Scientist: The target is a type II toxin-antitoxin system RelE/ParE family toxin from Haloferuviridae.

Target sequence: MVTSYEIALHKTAERELNDLEDTKADRLRDALRDVSRHEQPTQHDKVKQLEGQRGRFRVRVGDVRAICQLDKPRVLVLKVGNRKNVYDGIDNVGDRLQA

Starting minibinder: ESLYAYYRRELERRFGSKLSPRQMRALLEFFAEMNALYPDEMSRAEYERFMEALVEEVDRTIARMRAQ

Structure prediction before any mutation:
């Protein structure tokens, strides 16, 4: 039985990942690969399951987080964030409303 | 009642008649994403300051859209 998932990045998450310092981005990529190869990704040590939509979880590496969705056969990375940047996202809410 | 549930309802109450259904969904999705990133790490005071900033930005966006 194949137990790995393919990682797919939403366009927003891809940009956010590319904006990270290279070392932090590499660590998050490694963690995402490790999670995607786990038999049950939501049981991984770096993962916290999130309330709401089934299959939604957070991967945490230091102060960096990725919000993910299990979407068989993929792990879809929806958003990448840093604890320090929580307020920076607010400036972009207008773009979402106007789009 | 959780802070998330309370403020989700407050966003609906404040902006439900000012935003289209699509715009309201976009706002609530943004709010859900932010809550998913940092639910463990915000004190109540930080959460309230975040909500104040969000409400201010949405109000400014609505005003800009209406000025067009």
């Amino acid at each position: 039985m194949v137990t790995s998932y393919e990682i797919a990045l939403h366009k927003t998450a891809e940009r956010e990942l590319n904006d990270l310092e290279d070392t932090k981005a590499d660590r998050l990529r490694d963690a995402l690969r490790d999670v995607s190869r786990h038999e049950q990704p939501t049981q991984h040590d770096k993962v916290k399951q999130l309330e709401g939509q089934r299959g939604r979880f957070r991967v945490r590496v230091g102060d960096v987080r990725a919000i993910c969705q299990l979407d068989k056969p993929r792990v879809l990375v929806l958003k990448v964030g840093n604890r320090k940047n929580v307020y920076d996202g607010i400036d972009n809410v207008g773009d979402r409303l106007q789009a | 009642e959780s802070l998330y549930a309370y403020y989700r309802r407050e966003l609906e109450r404040r902006f439900g008649s000012k935003l289209s259904p699509r715009q309201m969904r976009a706002l609530l999705e943004f709010f859900a994403e932010m809550n998913a990133l940092y639910p463990d790490e915000m004190s109540r005071a930080e959460y309230e300051r975040f909500m104040e900033a969000l409400v201010e930005e949405v109000d400014r966006t609505i005003a800009r859209m209406r000025a067009q």

All structures and binding effects here are computed predictions, not measurements.

What does Phe30→Tyr do in the binder?

Colleague: It is predicted to be tolerated, with no clear gain, so the baseline keeps Phe30. The new ring on helix 2 still meets the target's Gly89, Val93 and Arg96, though it leaves Ile90. The extra hydroxyl seems to add little.

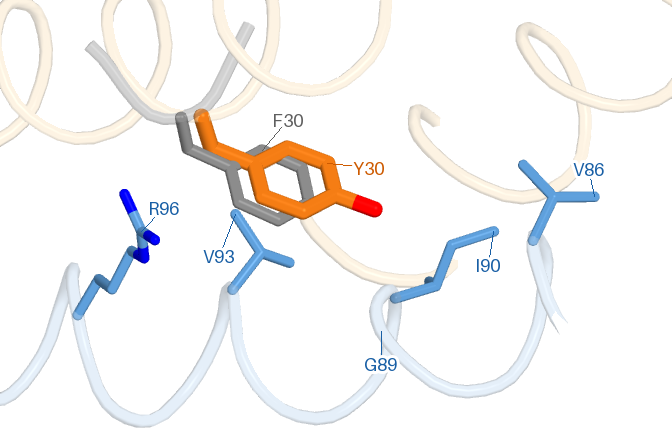
Phe30→Tyr, with the old side chain gray, the new one orange, and target residues including Gly89, Ile90, Val93 and Arg96 blue. In every panel, a dashed line is a polar contact in that particular model; the text counts only contacts that most of the models share.

Scientist: And Val58→Tyr?

Colleague: That is expected to hurt. Val58, on helix 3, rests against the target's Val93 and Leu97. Tyrosine may be too bulky there, but the variant cannot be placed reliably.

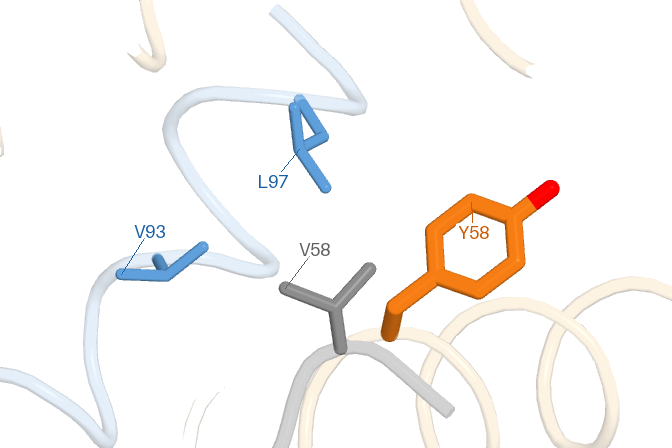
Val58→Tyr beside target Val93 and Leu97.

Scientist: What about Leu27→Glu/Phe30→Asp/Glu57→Asp?

Colleague: The combination is predicted to be very damaging. All three original residues contact the target's Val93, Leu27 only lightly. The new arrangement is uncertain, but putting carboxylates in place of two hydrophobic groups probably suits this nonpolar surface poorly.

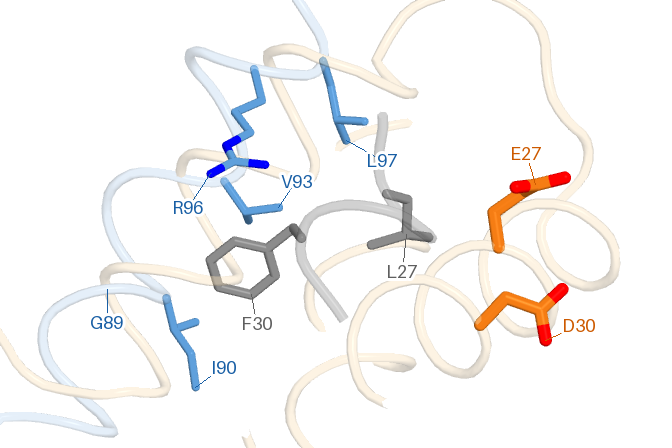
Phe30→Asp and Leu27→Glu overlaid on the earlier pose, near target Ile90, Val93 and Leu97.

Scientist: How does Leu37→Phe fare?

Colleague: It is about equally likely to bind, by the model, and is not kept. Phenylalanine retains the target's Arg65 and Ile67 and reaches Lys79, Val80 and Gly81. However, the binder's Tyr38 and Met42 lose contacts, perhaps cancelling the gain.

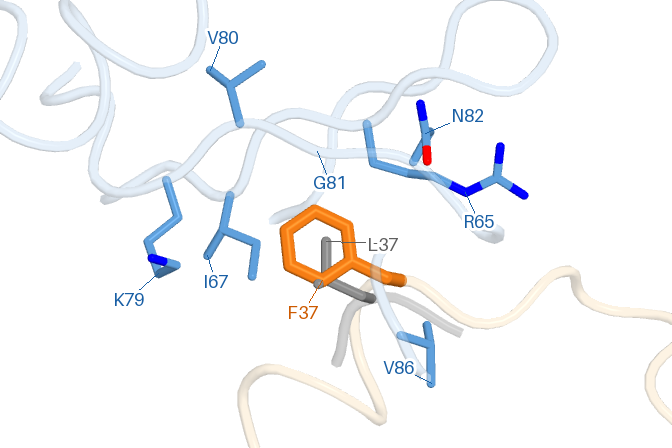
Leu37→Phe with target Arg65, Ile67, Lys79, Val80 and Gly81.

Scientist: And Gln23→Trp/Ala26→Glu/Arg64→Asn?

Colleague: Together they are predicted to diminish binding. In the baseline, Gln23 leans on the target's Leu97, Ala26 grazes its Arg96 and Leu97, and Arg64 has no lasting target partner. Without a dependable structure for the variant, the cause stays open.

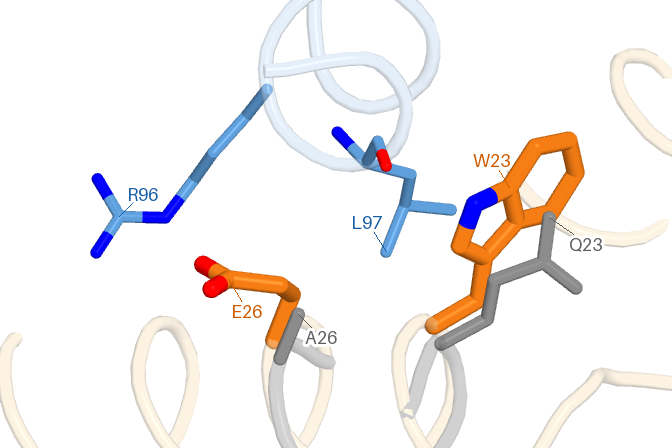
Gln23→Trp and Ala26→Glu near target Arg96 and Leu97.

Scientist: What happens with Glu41→Asp/Phe50→Leu/Ala53→Leu?

Colleague: This is predicted to be advantageous, and becomes the baseline. On helix 3, Leu53 spans the target's Tyr87 and Ile90, where alanine reaches only Tyr87. Position 50 trades the target's Ile90 for Val86, while loop position 41 loses its salt bridge to target Arg65. Better hydrophobic fit may be responsible, but no single mutation can take the credit.

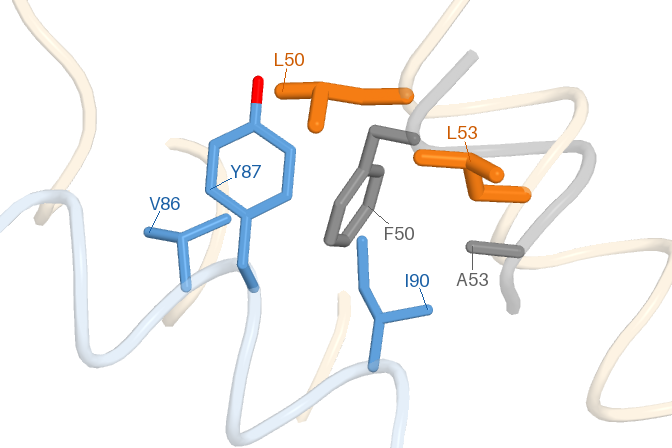
Phe50→Leu and Ala53→Leu with target Val86, Tyr87 and Ile90.

Scientist: And Pro39→Gly?

Colleague: It is predicted to boost binding greatly, and is carried forward. Glycine gives up proline's contact with the target's Arg83, but the neighbouring binder Tyr38 gains packing against target Gly81 and Asn82, plus a hydrogen bond to the Asn82 backbone. A more flexible loop plausibly lets that tyrosine settle in.

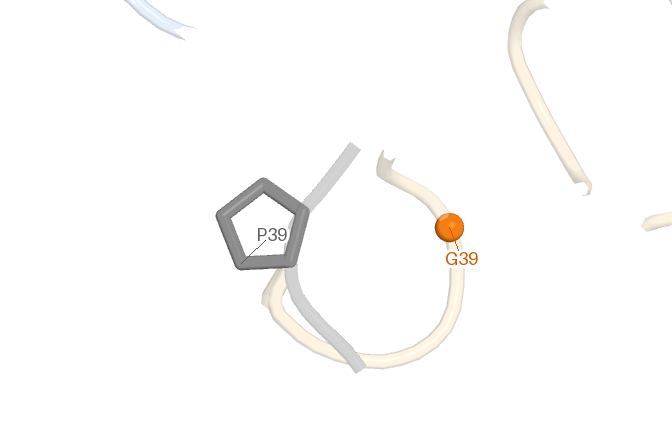
Pro39→Gly, with the old binder superimposed on the new pose.

Scientist: What does Leu27→Ile do?

Colleague: It makes the design less likely to bind, by the model. Leucine skims the target's Val93 and Leu97, whereas isoleucine sits more firmly on Leu97 alone. The contacts don't explain the decline, though isoleucine generally suits helices less well.

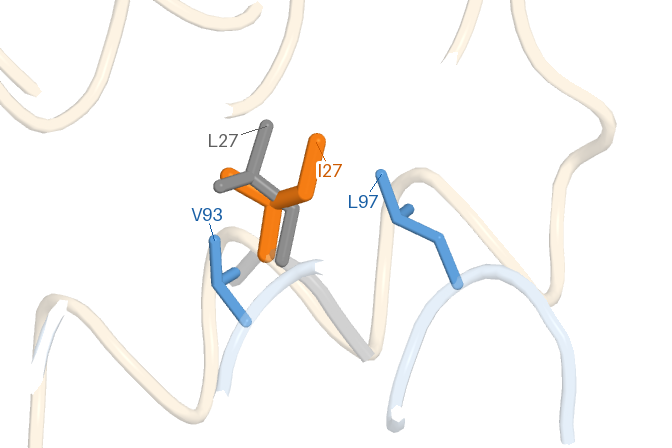
Leu27→Ile near target Val93 and Leu97.

Scientist: How about Leu53→Phe?

Colleague: It is expected to hurt. The ring keeps the target's Tyr87 and Ile90 and adds Asp91, while the binder's Ala36 loses target Ile67. The extra bulk may shift how the binder sits.

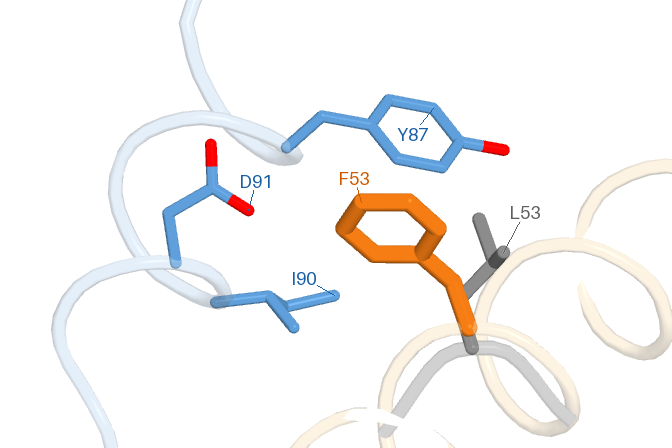
Leu53→Phe with target Tyr87, Ile90 and Asp91.

Scientist: And Tyr38→Asp?

Colleague: That is predicted to be severely damaging. At the end of helix 2, tyrosine touches the target's Arg65, Gly81, Asn82, Arg83 and Val86. Aspartate forms salt bridges with both arginines, but these apparently cannot replace the ring's broad packing and the hydrogen bond to Asn82.

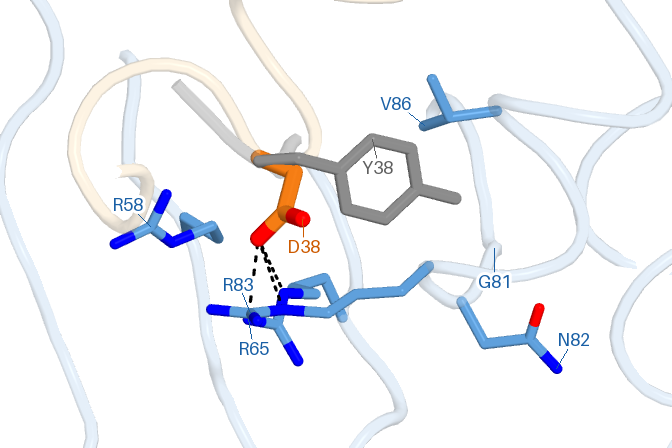
Tyr38→Asp among target Arg65, Gly81, Asn82, Arg83 and Val86.

Scientist: What comes of Leu50→Met in the binder?

Colleague: It is expected to help, and joins the baseline. Leucine touches the target's Val86, Tyr87 and Ile90; methionine keeps only Tyr87, while the binder's Met42 regains target Val86. The unbranched chain may let its neighbours fit better, though the contacts alone don't settle this.

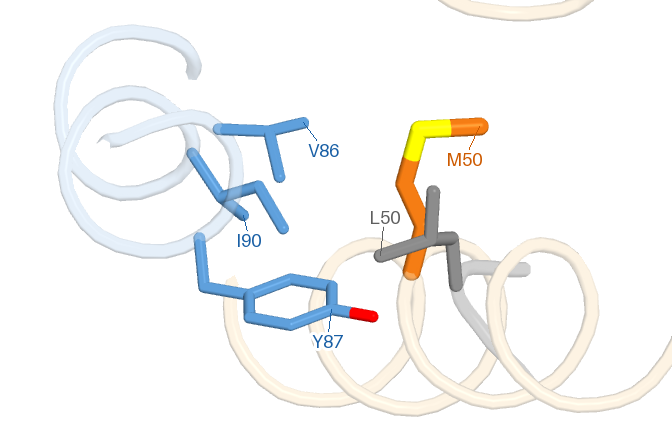
Leu50→Met beside target Val86, Tyr87 and Ile90.

Scientist: And the trial with Leu27→Gly/Asp40→Asn/Met50→Gln?

Colleague: That variant is far less likely to bind, by the model. Asp40's salt bridges to the target's Lys48 and Arg58 give way to packing and a hydrogen bond, and polar Gln50 only brushes target Tyr87. Glycine may also loosen helix 2. Any of these could contribute.

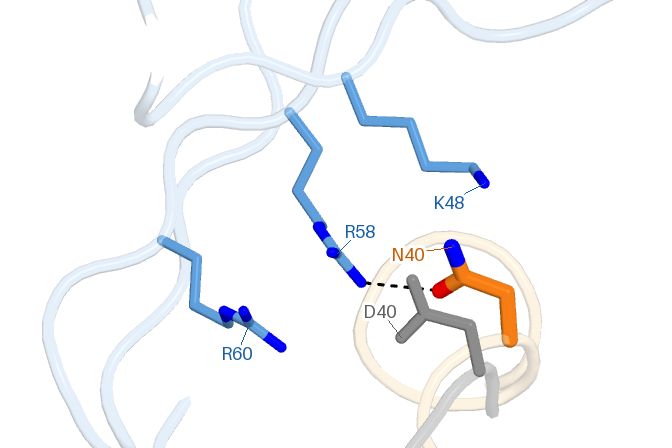
Asp40→Asn with target Lys48, Arg58 and Arg60.

Scientist: What about Glu29→Asp/Met34→Ile/Val58→Asp?

Colleague: They are predicted to diminish binding sharply. Position 29 stays marginal beside the target's Arg96, but position 34 draws back from target Val86, and position 58 loses target Val93 and Leu97. Lost hydrophobic packing is a likely cause.

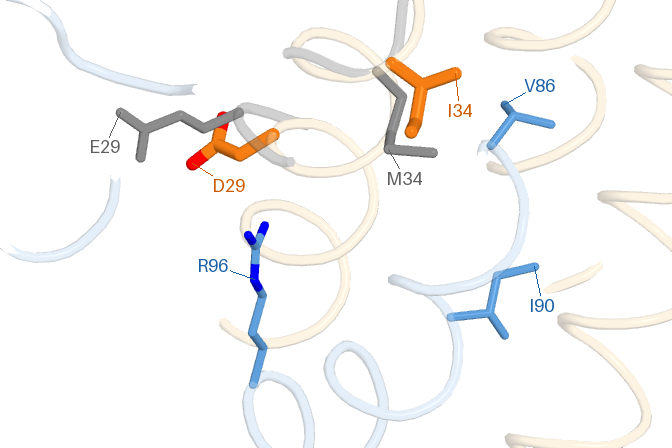
Met34→Ile and Glu29→Asp near target Val86, Ile90 and Arg96.

Scientist: How does Leu53→Arg fare?

Colleague: It is predicted to be damaging. Arginine retains the target's Tyr87 and Ile90 and adds a salt bridge to Asp91, but the binder's Glu46 loses its backbone hydrogen bond with target Tyr87. As with phenylalanine, a larger residue may disturb contacts elsewhere.

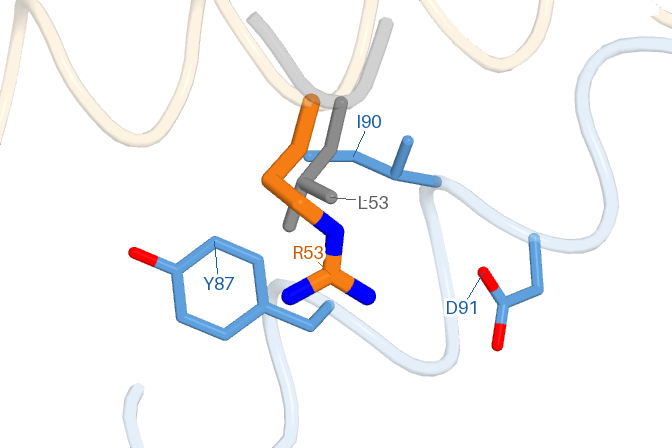
Leu53→Arg with target Tyr87, Ile90 and Asp91.

Scientist: And Asp41→Pro/Met50→Leu/Arg64→Pro?

Colleague: These are expected to hurt badly. In the current baseline, Asp41 forms salt bridges with the target's Arg60, Arg65 and Arg83, all of which proline forfeits. Leu50 adds target Ile90 but reverses a favourable mutation, and Pro64, though off the interface, may distort helix 3. The trial doesn't separate these effects.

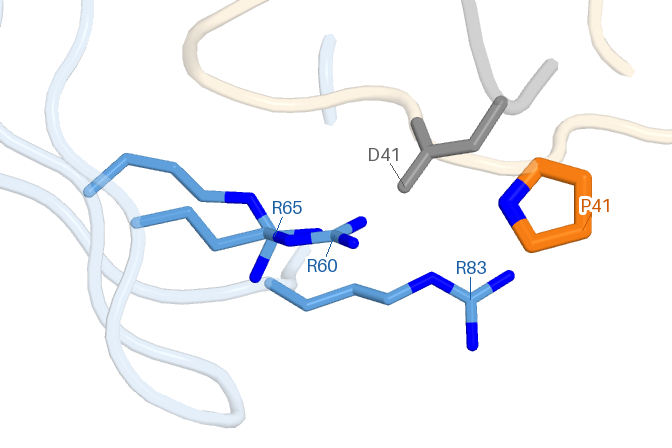
Asp41→Pro beside target Arg60, Arg65 and Arg83.

Scientist: What happens with Phe30→Trp/Glu46→Leu/Leu53→Val?

Colleague: By the model, binding becomes much less likely. Trp30 gains a hydrogen bond to the target's Gly89 backbone, and Val53 keeps leucine's partners. Leu46, however, loses the salt bridge to target Arg83 and the backbone hydrogen bond with Tyr87. That could matter, as could tryptophan's bulk.

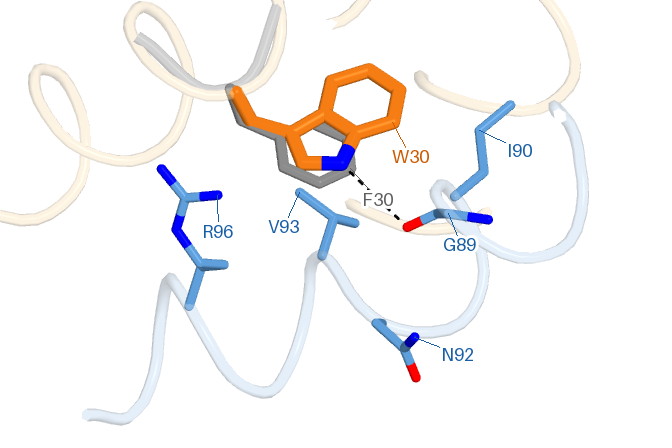
Phe30→Trp among target Gly89, Ile90, Asn92, Val93 and Arg96.

Scientist: And Ala36→Leu?

Colleague: It is predicted to diminish binding. Alanine on helix 2 fits against the target's Leu50 and Ile67, while leucine loses Ile67. A small side chain probably lets the helix approach more closely.

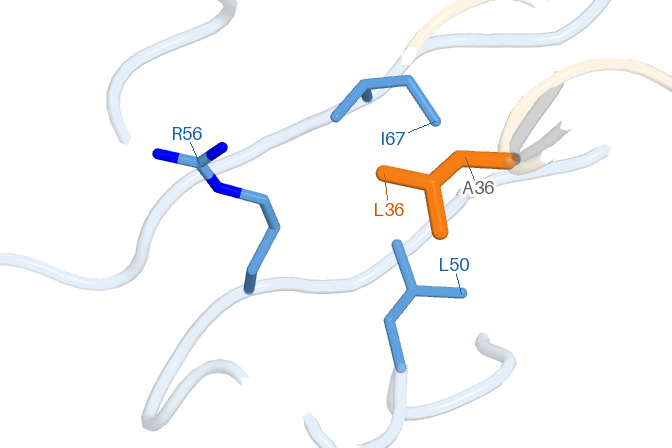
Ala36→Leu near target Leu50, Arg56 and Ile67.

Scientist: Which design is best overall?

Colleague: The one carrying Pro39→Gly/Glu41→Asp/Phe50→Met/Ala53→Leu, which is far more likely to bind than the start, by the model.

Its sequence: ESLYAYYRRELERRFGSKLSPRQMRALLEFFAEMNALYGDDMSRAEYERMMELLVEEVDRTIARMRAQ

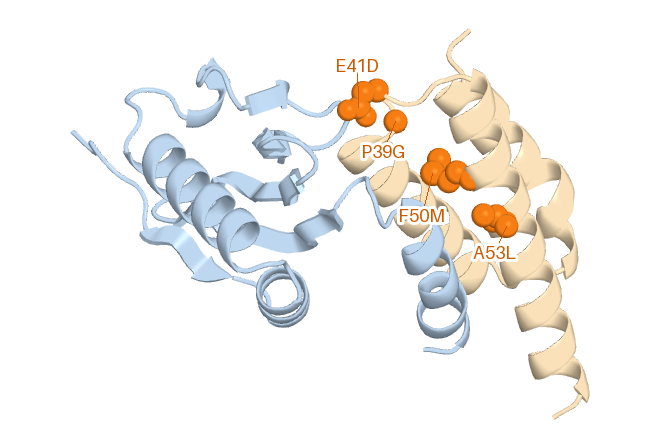
The final complex, with the target pale blue, the binder pale orange, and side chains that differ from the start as orange spheres.

Scientist: So what does this target want from a binder?

Colleague: The predictions favor a hydrophobic face against the target's helical stretch of Val86, Tyr87, Ile90, Val93 and Leu97. The binder supplies it with phenylalanine or tyrosine at 30, methionines at 34 and 50, leucine at 53 and a compact valine at 58.

Against the target's strands, they favor a small Ala36, a hydrophobic residue at 37 and especially Tyr38, followed by a flexible Gly39. The binder's acidic Asp40, Asp41 and Glu46 complement the target's Lys48 and nearby arginines, although their evidence, like that for Met34, comes from combined mutations.

They argue against extra bulk at 36, 53 or 58, isoleucine at 27 and, less certainly, new charges on the hydrophobic face or proline and glycine within helices. A new salt bridge is not expected to help when it costs well-fitted packing.